Interviewer: Which surface does this minibinder cover on its target, a DinB-like domain-containing protein from Chloroflexota?

The target is: MKSRSDLIASLQDSRRQMMTLLDQVDLNRKVYPLWTIREILAHICGWDDSLIAMAASLKAQDVPATPAMRGVDVYNAETVATREGLDYDHIYREYVETRAKLIELLKEIPDELLFQPSTLPWGAAGSMADAVEIFSEHEIEHAGDVKKLMAG

The starting binder is: MKERLIAAAERQKKENPGNPEIVEIIDLILEVLDEVDDPSLELAELQRRIVKAGKDEELAKKVWNKIVRAVL

Backbone model:
């Protein structure tokens, strides 16, 4: 089981892997059939938002927030669509600021809340610690996909 | 989604060839996925089924959550 500091380091590492690519990426190039880097950053921001919501609900001693419970594909479409009118610079700023907010929450939350059994944003069983591991590895995979295009 | 989960399960199996407990969990996951048309609405229920059928509940959760990452 990773410690709090290791979990935070994982999020910082995944962010560094993506950020090193952003200066070089063609903003108009599709990384996936419907998504450029703009949509990818919005998408990652949406998952960070979900964990911030989970943390806030647990701190309030409320039912864990599960914003993706109606379907992860639905949640993904919503988080991209709600940012459709924002330019890249706005999305980039949100992407940076949301991860910083998440990391500050992870530094402050009691160990009990971080590691206790809970409900993940899509309704499955898991702790906040589990979610952090999942989301850091998820971001690394997107960074890998972006990097593959730059190699071609 | 179903194809992405299957591909992620197969990849994790290739990454753990010498770990029969992980391979057994992945084979169970593949069987459960074959029964479902659209897993996107059922991820929590699928987790419960996989955990209940597995010998090691914590390992089964970890293996499943790693596979779910592929569809997030």
């Amino acid at each position: 089981m990773k410690s709090r500091s290791d979990l935070i380091a994982s999020l910082q590492d995944s962010r560094r892997q993506m950020m090193t690519l952003l200066d070089q990426v063609d903003l108009n190039r599709k990384v996936y059939p419907l998504w450029t880097i703009r949509e990818i950053l919005a998408h990652i921001c949406g998952w960070d938002d979900s964990l911030i919501a989970m943390a806030a609900s647990l701190k309030a001693q409320d039912v864990p927030a599960t914003p993706a419970m109606r379907g992860v594909d639905v949640y993904n479409a919503e988080t991209v669509a709600t940012r459709e009118g924002l330019d890249y610079d706005h999305i980039y700023r949100e992407y940076v600021e949301t991860r910083a907010k998440l990391i500050e929450l992870l530094k402050e939350i009691p160990d009990e809340l971080l590691f206790q059994p809970s409900t993940l944003p899509w309704g499955a069983a898991g702790s906040m610690a589990d979610a952090v591991e999942i989301f850091s590895e998820h971001e690394i995979e997107h960074a890998g996909d972006v990097k593959k295009l730059m190699a071609g | 989604m179903k194809e992405r989960l299957i591909a992620a399960a197969e990849r994790q199996k290739k990454e753990n060839p010498g770990n029969p407990e992980i391979v057994e969990i992945i084979d169970l996951i593949l069987e459960v996925l074959d029964e479902v048309d659209d897993p996107s609405l059922e991820l929590a229920e699928l987790q419960r089924r996989i955990v209940k059928a597995g010998k090691d509940e914590e390992l089964a959760k970890k293996v499943w959550n790693k596979i779910v990452r592929a569809v997030l």

Designer: It covers a hydrophobic patch including target Val72, Trp122 and Ile134, bordered by acidic Glu137 and Glu141, mainly using its third and fourth helices and terminal Leu72. All structures and binding effects here are computed, not measured.

Interviewer: What does the replacement N65Y do?

Designer: Binder Asn65, in helix 4, rests against target Ile134. Tyrosine is expected to help greatly, and this variant becomes the template, the design that subsequent replacements build on. It adds contacts with target Leu120 and Asp130 and hydrogen-bonds to Asp130 and the Ala125 backbone. The ring probably fills the site better.

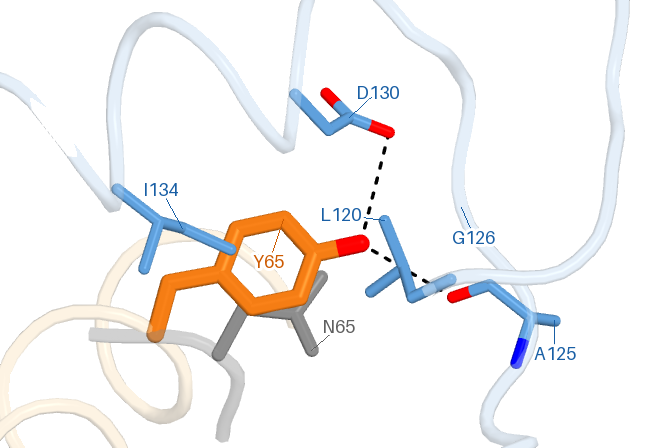
N65Y near target Leu120, Ala125, Asp130 and Ile134, with the old side chain gray, the new one orange and target residues blue. In every panel, a dashed line is a polar contact in that particular model; the description keeps to bonds found in a majority of the models.

Interviewer: And E45D?

Designer: Binder Glu45, in helix 3, has no stable contact with the target. Shortening it is computed to be very unfavorable. Aspartate makes no contact either, but the binder shifts, and its Leu43 and Ala44 lose their packing. That rearrangement may explain the cost.

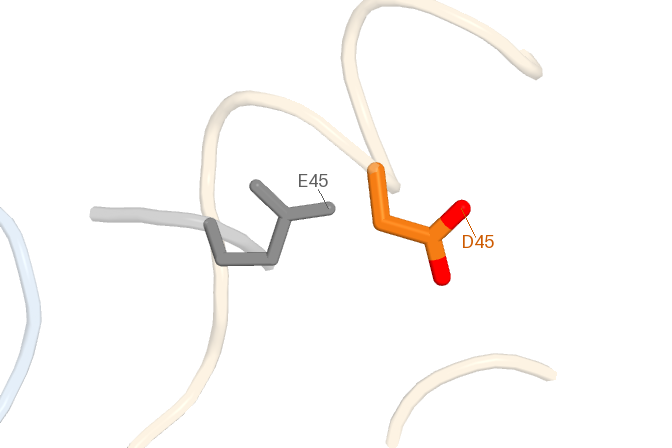
E45D, with the old binder overlaid on the new pose and no target residue close enough to draw.

Interviewer: How about E58G/K62R?

Designer: In binder helix 4, Glu58 has no target partner, while Lys62 forms a salt bridge with target Glu133. The pair is computed to be neutral, so the template stays. Neither new residue holds a contact, suggesting that bridge is dispensable.

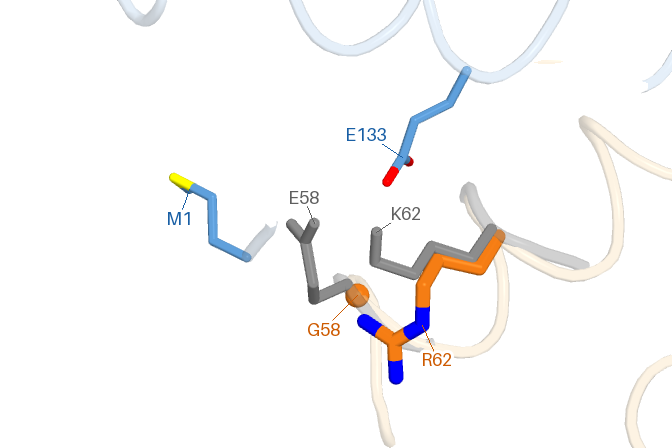
E58G/K62R, with target Met1 and Glu133.

Interviewer: What happens with E10R/E21K/Y65F?

Designer: Binder Glu10 and Glu21, in helices 1 and 2, lie off the interface; Tyr65 has the packing and hydrogen bonds described earlier. This variant is more likely to bind, by the model, and becomes the template. Phe65 loses the hydrogen bonds but still meets target Leu120, Asp130 and Ile134, so the ring seems to matter more than the hydroxyl. Any of the three replacements could supply the gain.

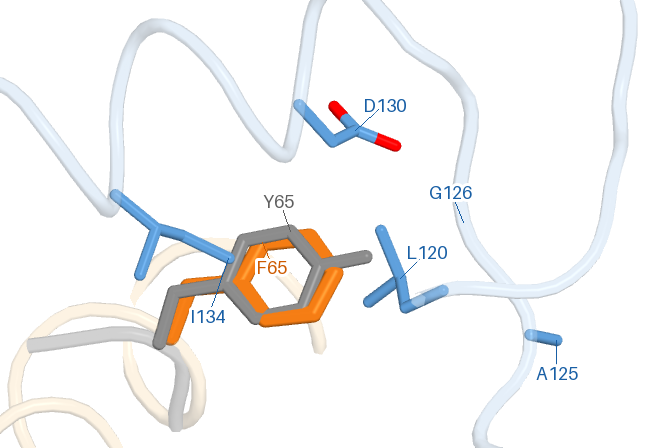
Y65F, with target Leu120, Ala125, Asp130 and Ile134.

Interviewer: And M1R/F65W?

Designer: Binder Met1 grazes target Val72 and Asp73, while Phe65 lies against target Leu120, Asp130 and Ile134. The combination is expected to hurt badly. Arg1 only brushes Asp73, and Trp65 loses Leu120. The larger ring may fit poorly, though its effect is not isolated.

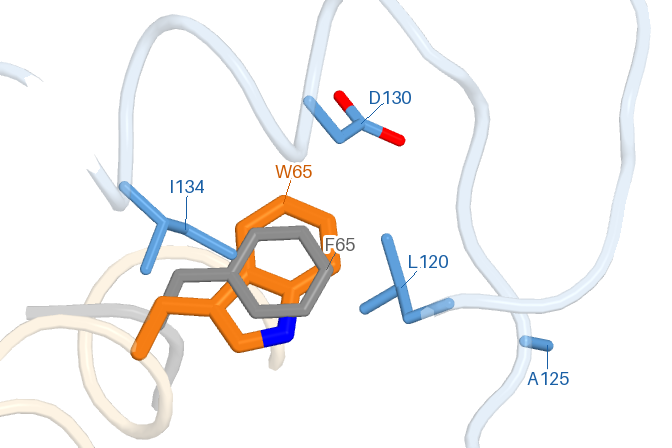
F65W, with target Leu120, Asp130 and Ile134.

Interviewer: What about P39E/K62R?

Designer: In this template, neither the binder's loop residue Pro39 nor its Lys62 steadily touches the target. The pair is computed to be favorable and is carried forward. Arg62 now forms salt bridges with target Asp130 and Glu133, while Glu39 makes no contact. Charge pairing may contribute, but K62R brings no gain alongside E58G, so the loop replacement or the background may matter too.

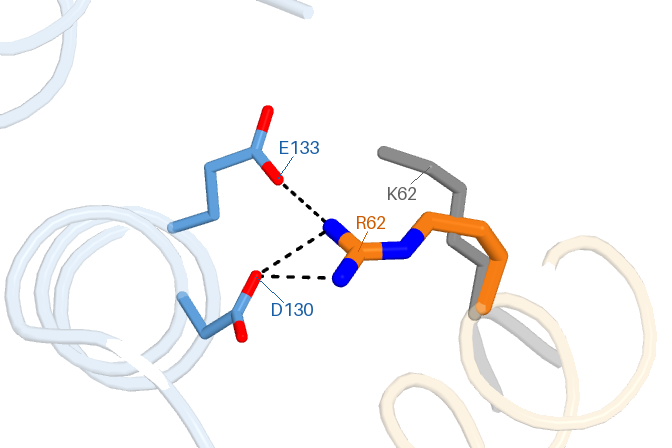
K62R, with target Asp130 and Glu133.

Interviewer: How does K61R fare?

Designer: Binder Lys61, in helix 4, pairs with target Asp130. The replacement is expected to make little difference and is not kept. Arginine forms the same salt bridge, so either positive side chain appears adequate.

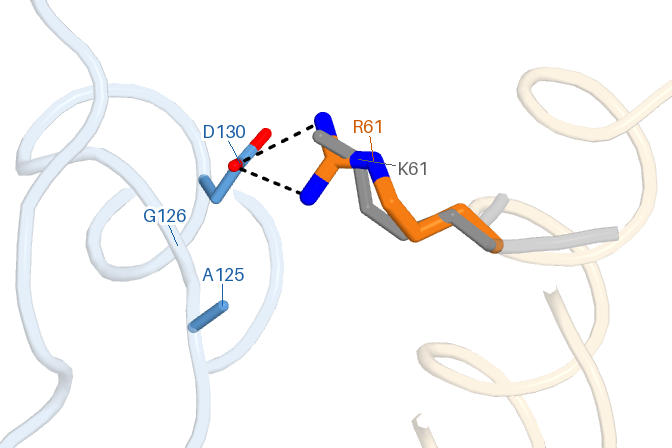
K61R, with target Ala125, Gly126 and Asp130.

Interviewer: And F65S?

Designer: The binder's Phe65 ring spans target Leu120, Asp130 and Ile134. With serine, the design is far less likely to bind, by the model. Ser65 reaches only Ile134, and binder Lys61, Arg62 and Lys66 each lose a salt bridge. A small polar group probably leaves the hydrophobic patch uncovered and the helix less well seated.

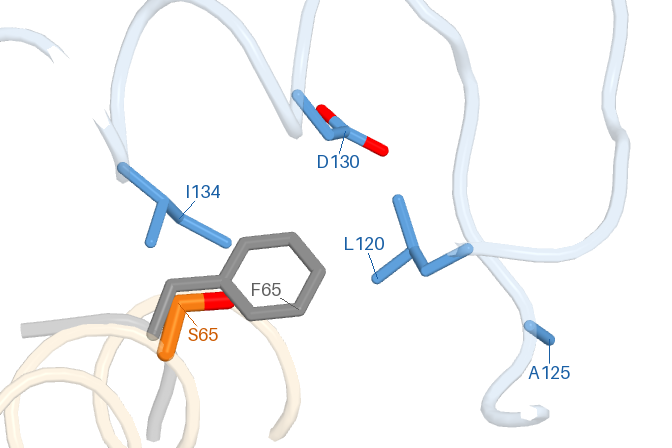
F65S, with target Leu120, Asp130 and Ile134.

Interviewer: What comes of L43K/R62H/A70L?

Designer: Binder Leu43, in helix 3, sits on target Val72 and Trp122. In helix 4, Arg62 bridges target Asp130 and Glu133, and Ala70 skims target Glu141. Together the replacements are computed to be strongly unfavorable. Lys43 loses Val72 and His62 loses the bridges, although Leu70 presses against Glu141. Putting charge on a hydrophobic surface is one plausible cause among these.

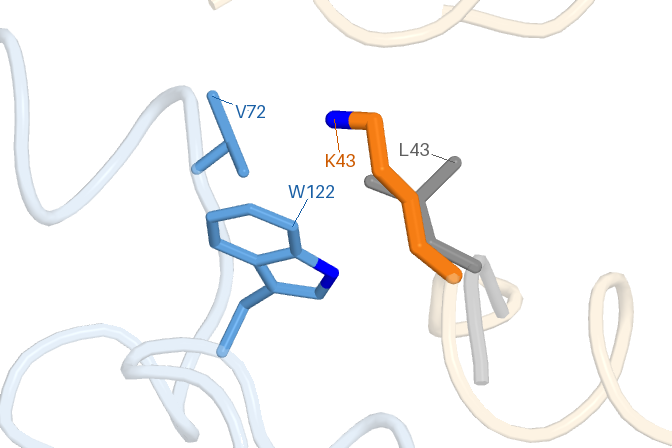
L43K, with target Val72 and Trp122.

Interviewer: What does A70V do?

Designer: Binder Ala70 only just reaches target Glu141. Valine leaves the design about as likely to bind, by the model, and the template stands. Its contact is equally marginal, as might be expected at the rim of an interface.

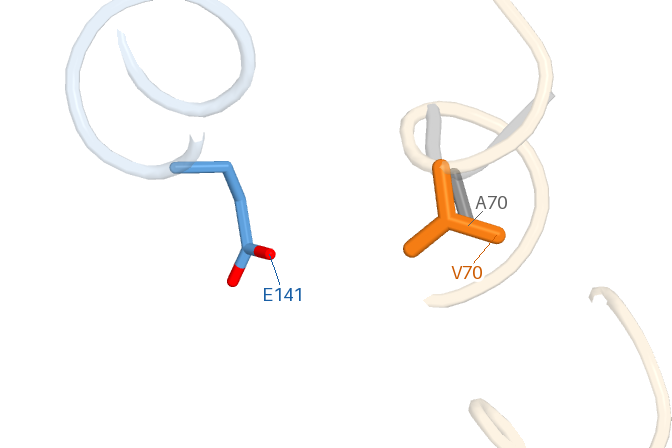
A70V, with target Glu141.

Interviewer: And N19D/R62K/W64A?

Designer: Binder Asn19, in a loop, and Trp64, in helix 4, have no lasting target contacts; Arg62 pairs with target Asp130 and Glu133. This set is expected to hurt. None of the new residues engages the target, and binder Lys66 and Arg69 lose their bridges to target Glu137. Removing a bulky tryptophan might disturb the binder's own packing, but the three effects cannot be separated.

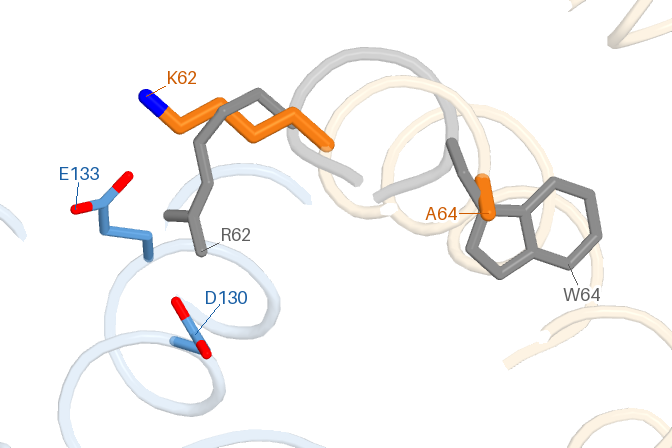
R62K/W64A, with target Asp130 and Glu133.

Interviewer: What is the effect of R62S/F65Q?

Designer: Binder Arg62 bridges target Asp130 and Glu133, one helical turn from Phe65, which covers target Leu120, Asp130 and Ile134. By the model, this variant is much less likely to bind. Ser62 has no partner, and Gln65 retains only Ile134. As with F65S, losing the ring is a likely factor, though the missing charge may contribute.

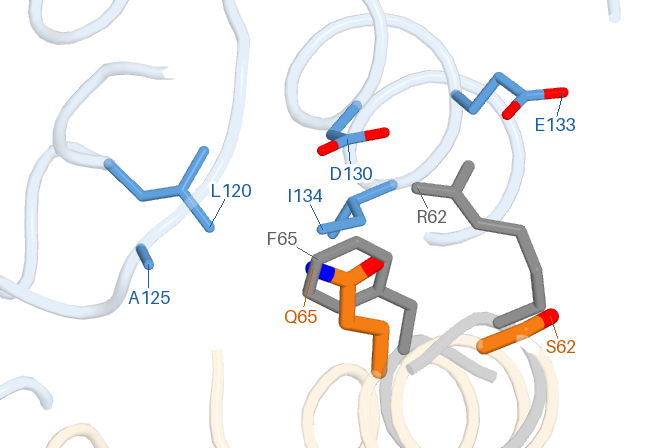
R62S/F65Q, with target Leu120, Asp130, Glu133 and Ile134.

Interviewer: How about I25A/K61R/R62K?

Designer: Binder Ile25, in helix 2, is off the interface; Lys61 and Arg62 share target Asp130, and Arg62 also reaches target Glu133. The computed effect is about neutral, so nothing is kept. Ala25 makes no contact, Arg61 preserves its bridge, and Lys62 forms none. The Arg62 bridges therefore look nonessential.

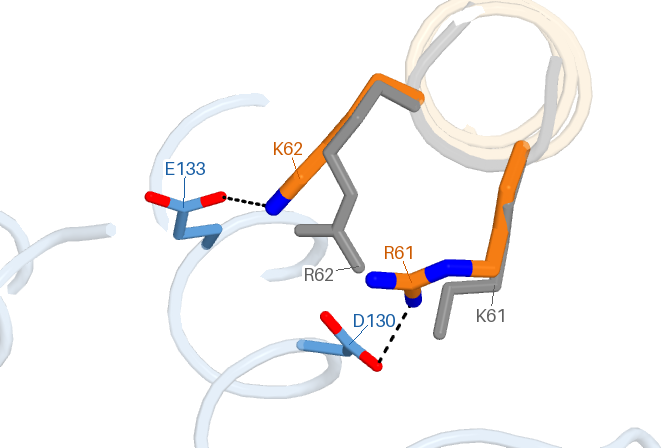
K61R/R62K, with target Asp130 and Glu133.

Interviewer: And L43A/K61R/F65L?

Designer: Binder Leu43 contacts target Val72 and Trp122, Lys61 pairs with target Asp130, and Phe65 meets target Leu120, Asp130 and Ile134. These replacements are expected to hurt considerably. Arg61 keeps the bridge, but Ala43 scarcely reaches its two partners and Leu65 loses Leu120. Shrinking either hydrophobic side chain, or both, could account for the drop.

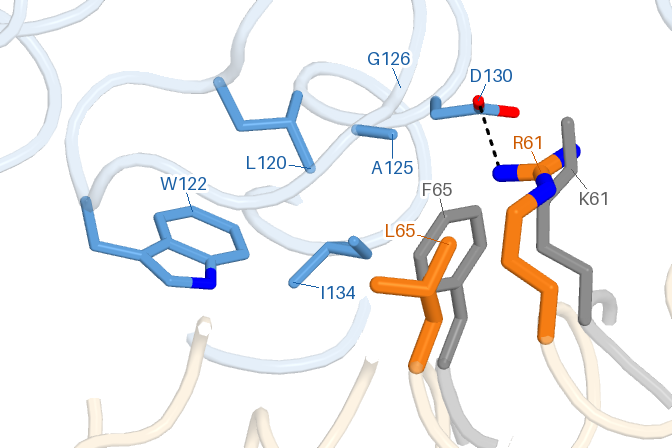
K61R/F65L, with target Leu120, Trp122, Asp130 and Ile134.

Interviewer: What about R62K/I67V?

Designer: Binder Arg62 has its bridges to target Asp130 and Glu133, while Ile67, also in helix 4, has no regular target contact. The variant is about as likely to bind as the template, by the model, and is set aside. Neither new residue engages the target, again suggesting those bridges can be spared.

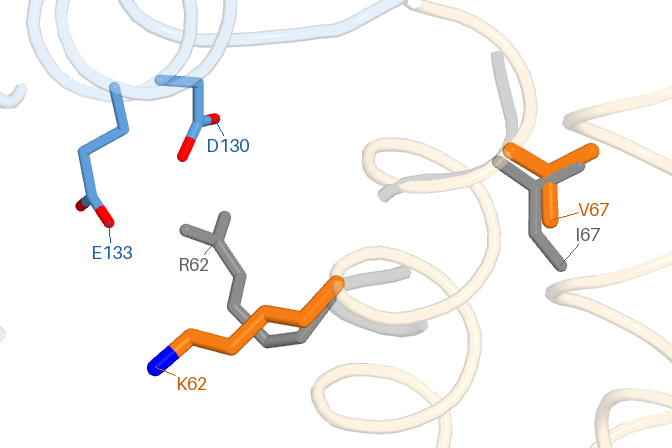
R62K/I67V, with target Asp130 and Glu133.

Interviewer: How does Q47Y fare?

Designer: Binder Gln47, in helix 3, hydrogen-bonds to the backbone of target Ala125, in a strand. Tyrosine is computed to be highly unfavorable. It loses that bond and merely brushes Ala125. The flexible amide probably reaches the backbone in a way that a rigid ring cannot.

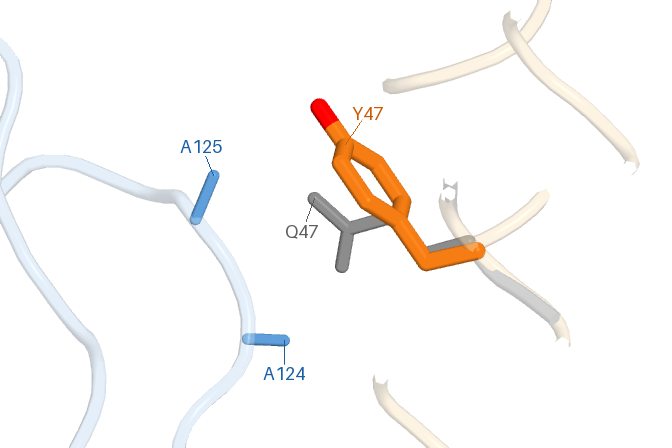
Q47Y, with target Ala124 and Ala125.

Interviewer: Which design comes out best overall?

Designer: The template carrying E10R/E21K/P39E/K62R/N65F, which is far more likely to bind than the starting binder, by the model.

Its sequence is: MKERLIAAARRQKKENPGNPKIVEIIDLILEVLDEVDDESLELAELQRRIVKAGKDEELAKRVWFKIVRAVL

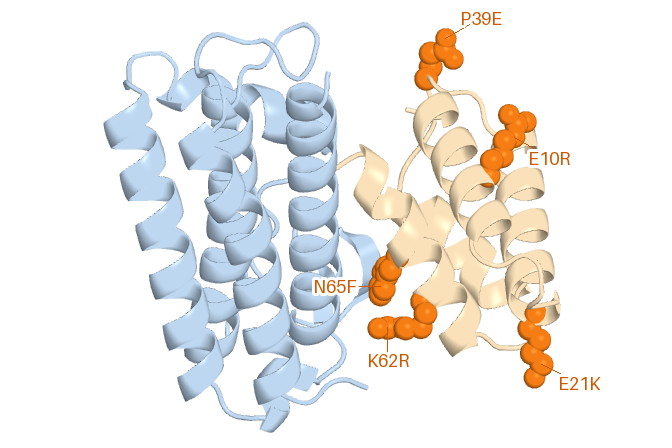
The whole final complex, with the target pale blue, the binder pale orange and side chains that differ from the start as orange spheres.

Interviewer: What does this target want from a binder?

Designer: The predictions favor a single aromatic ring at binder position 65, phenylalanine or tyrosine, across target Leu120 and Ile134. In helix 3, they favor hydrophobic Leu43 on target Val72 and Trp122, and the Gln47 amide at the target Ala125 backbone. Binder Leu72, never varied, nestles against target Trp47, Trp122 and Phe135. Positive side chains at binder positions 61, 62, 66 and 69 complement target Asp130, Glu133, Glu137 and Glu141, with lysine or arginine apparently acceptable at 61 and 62.

The predictions disfavor serine at 65, tyrosine at 47 and aspartate at 45, even though that last position lies off the interface. Tryptophan, leucine or glutamine at 65, and lysine or alanine at 43, also look worth avoiding, though each appears only alongside other replacements.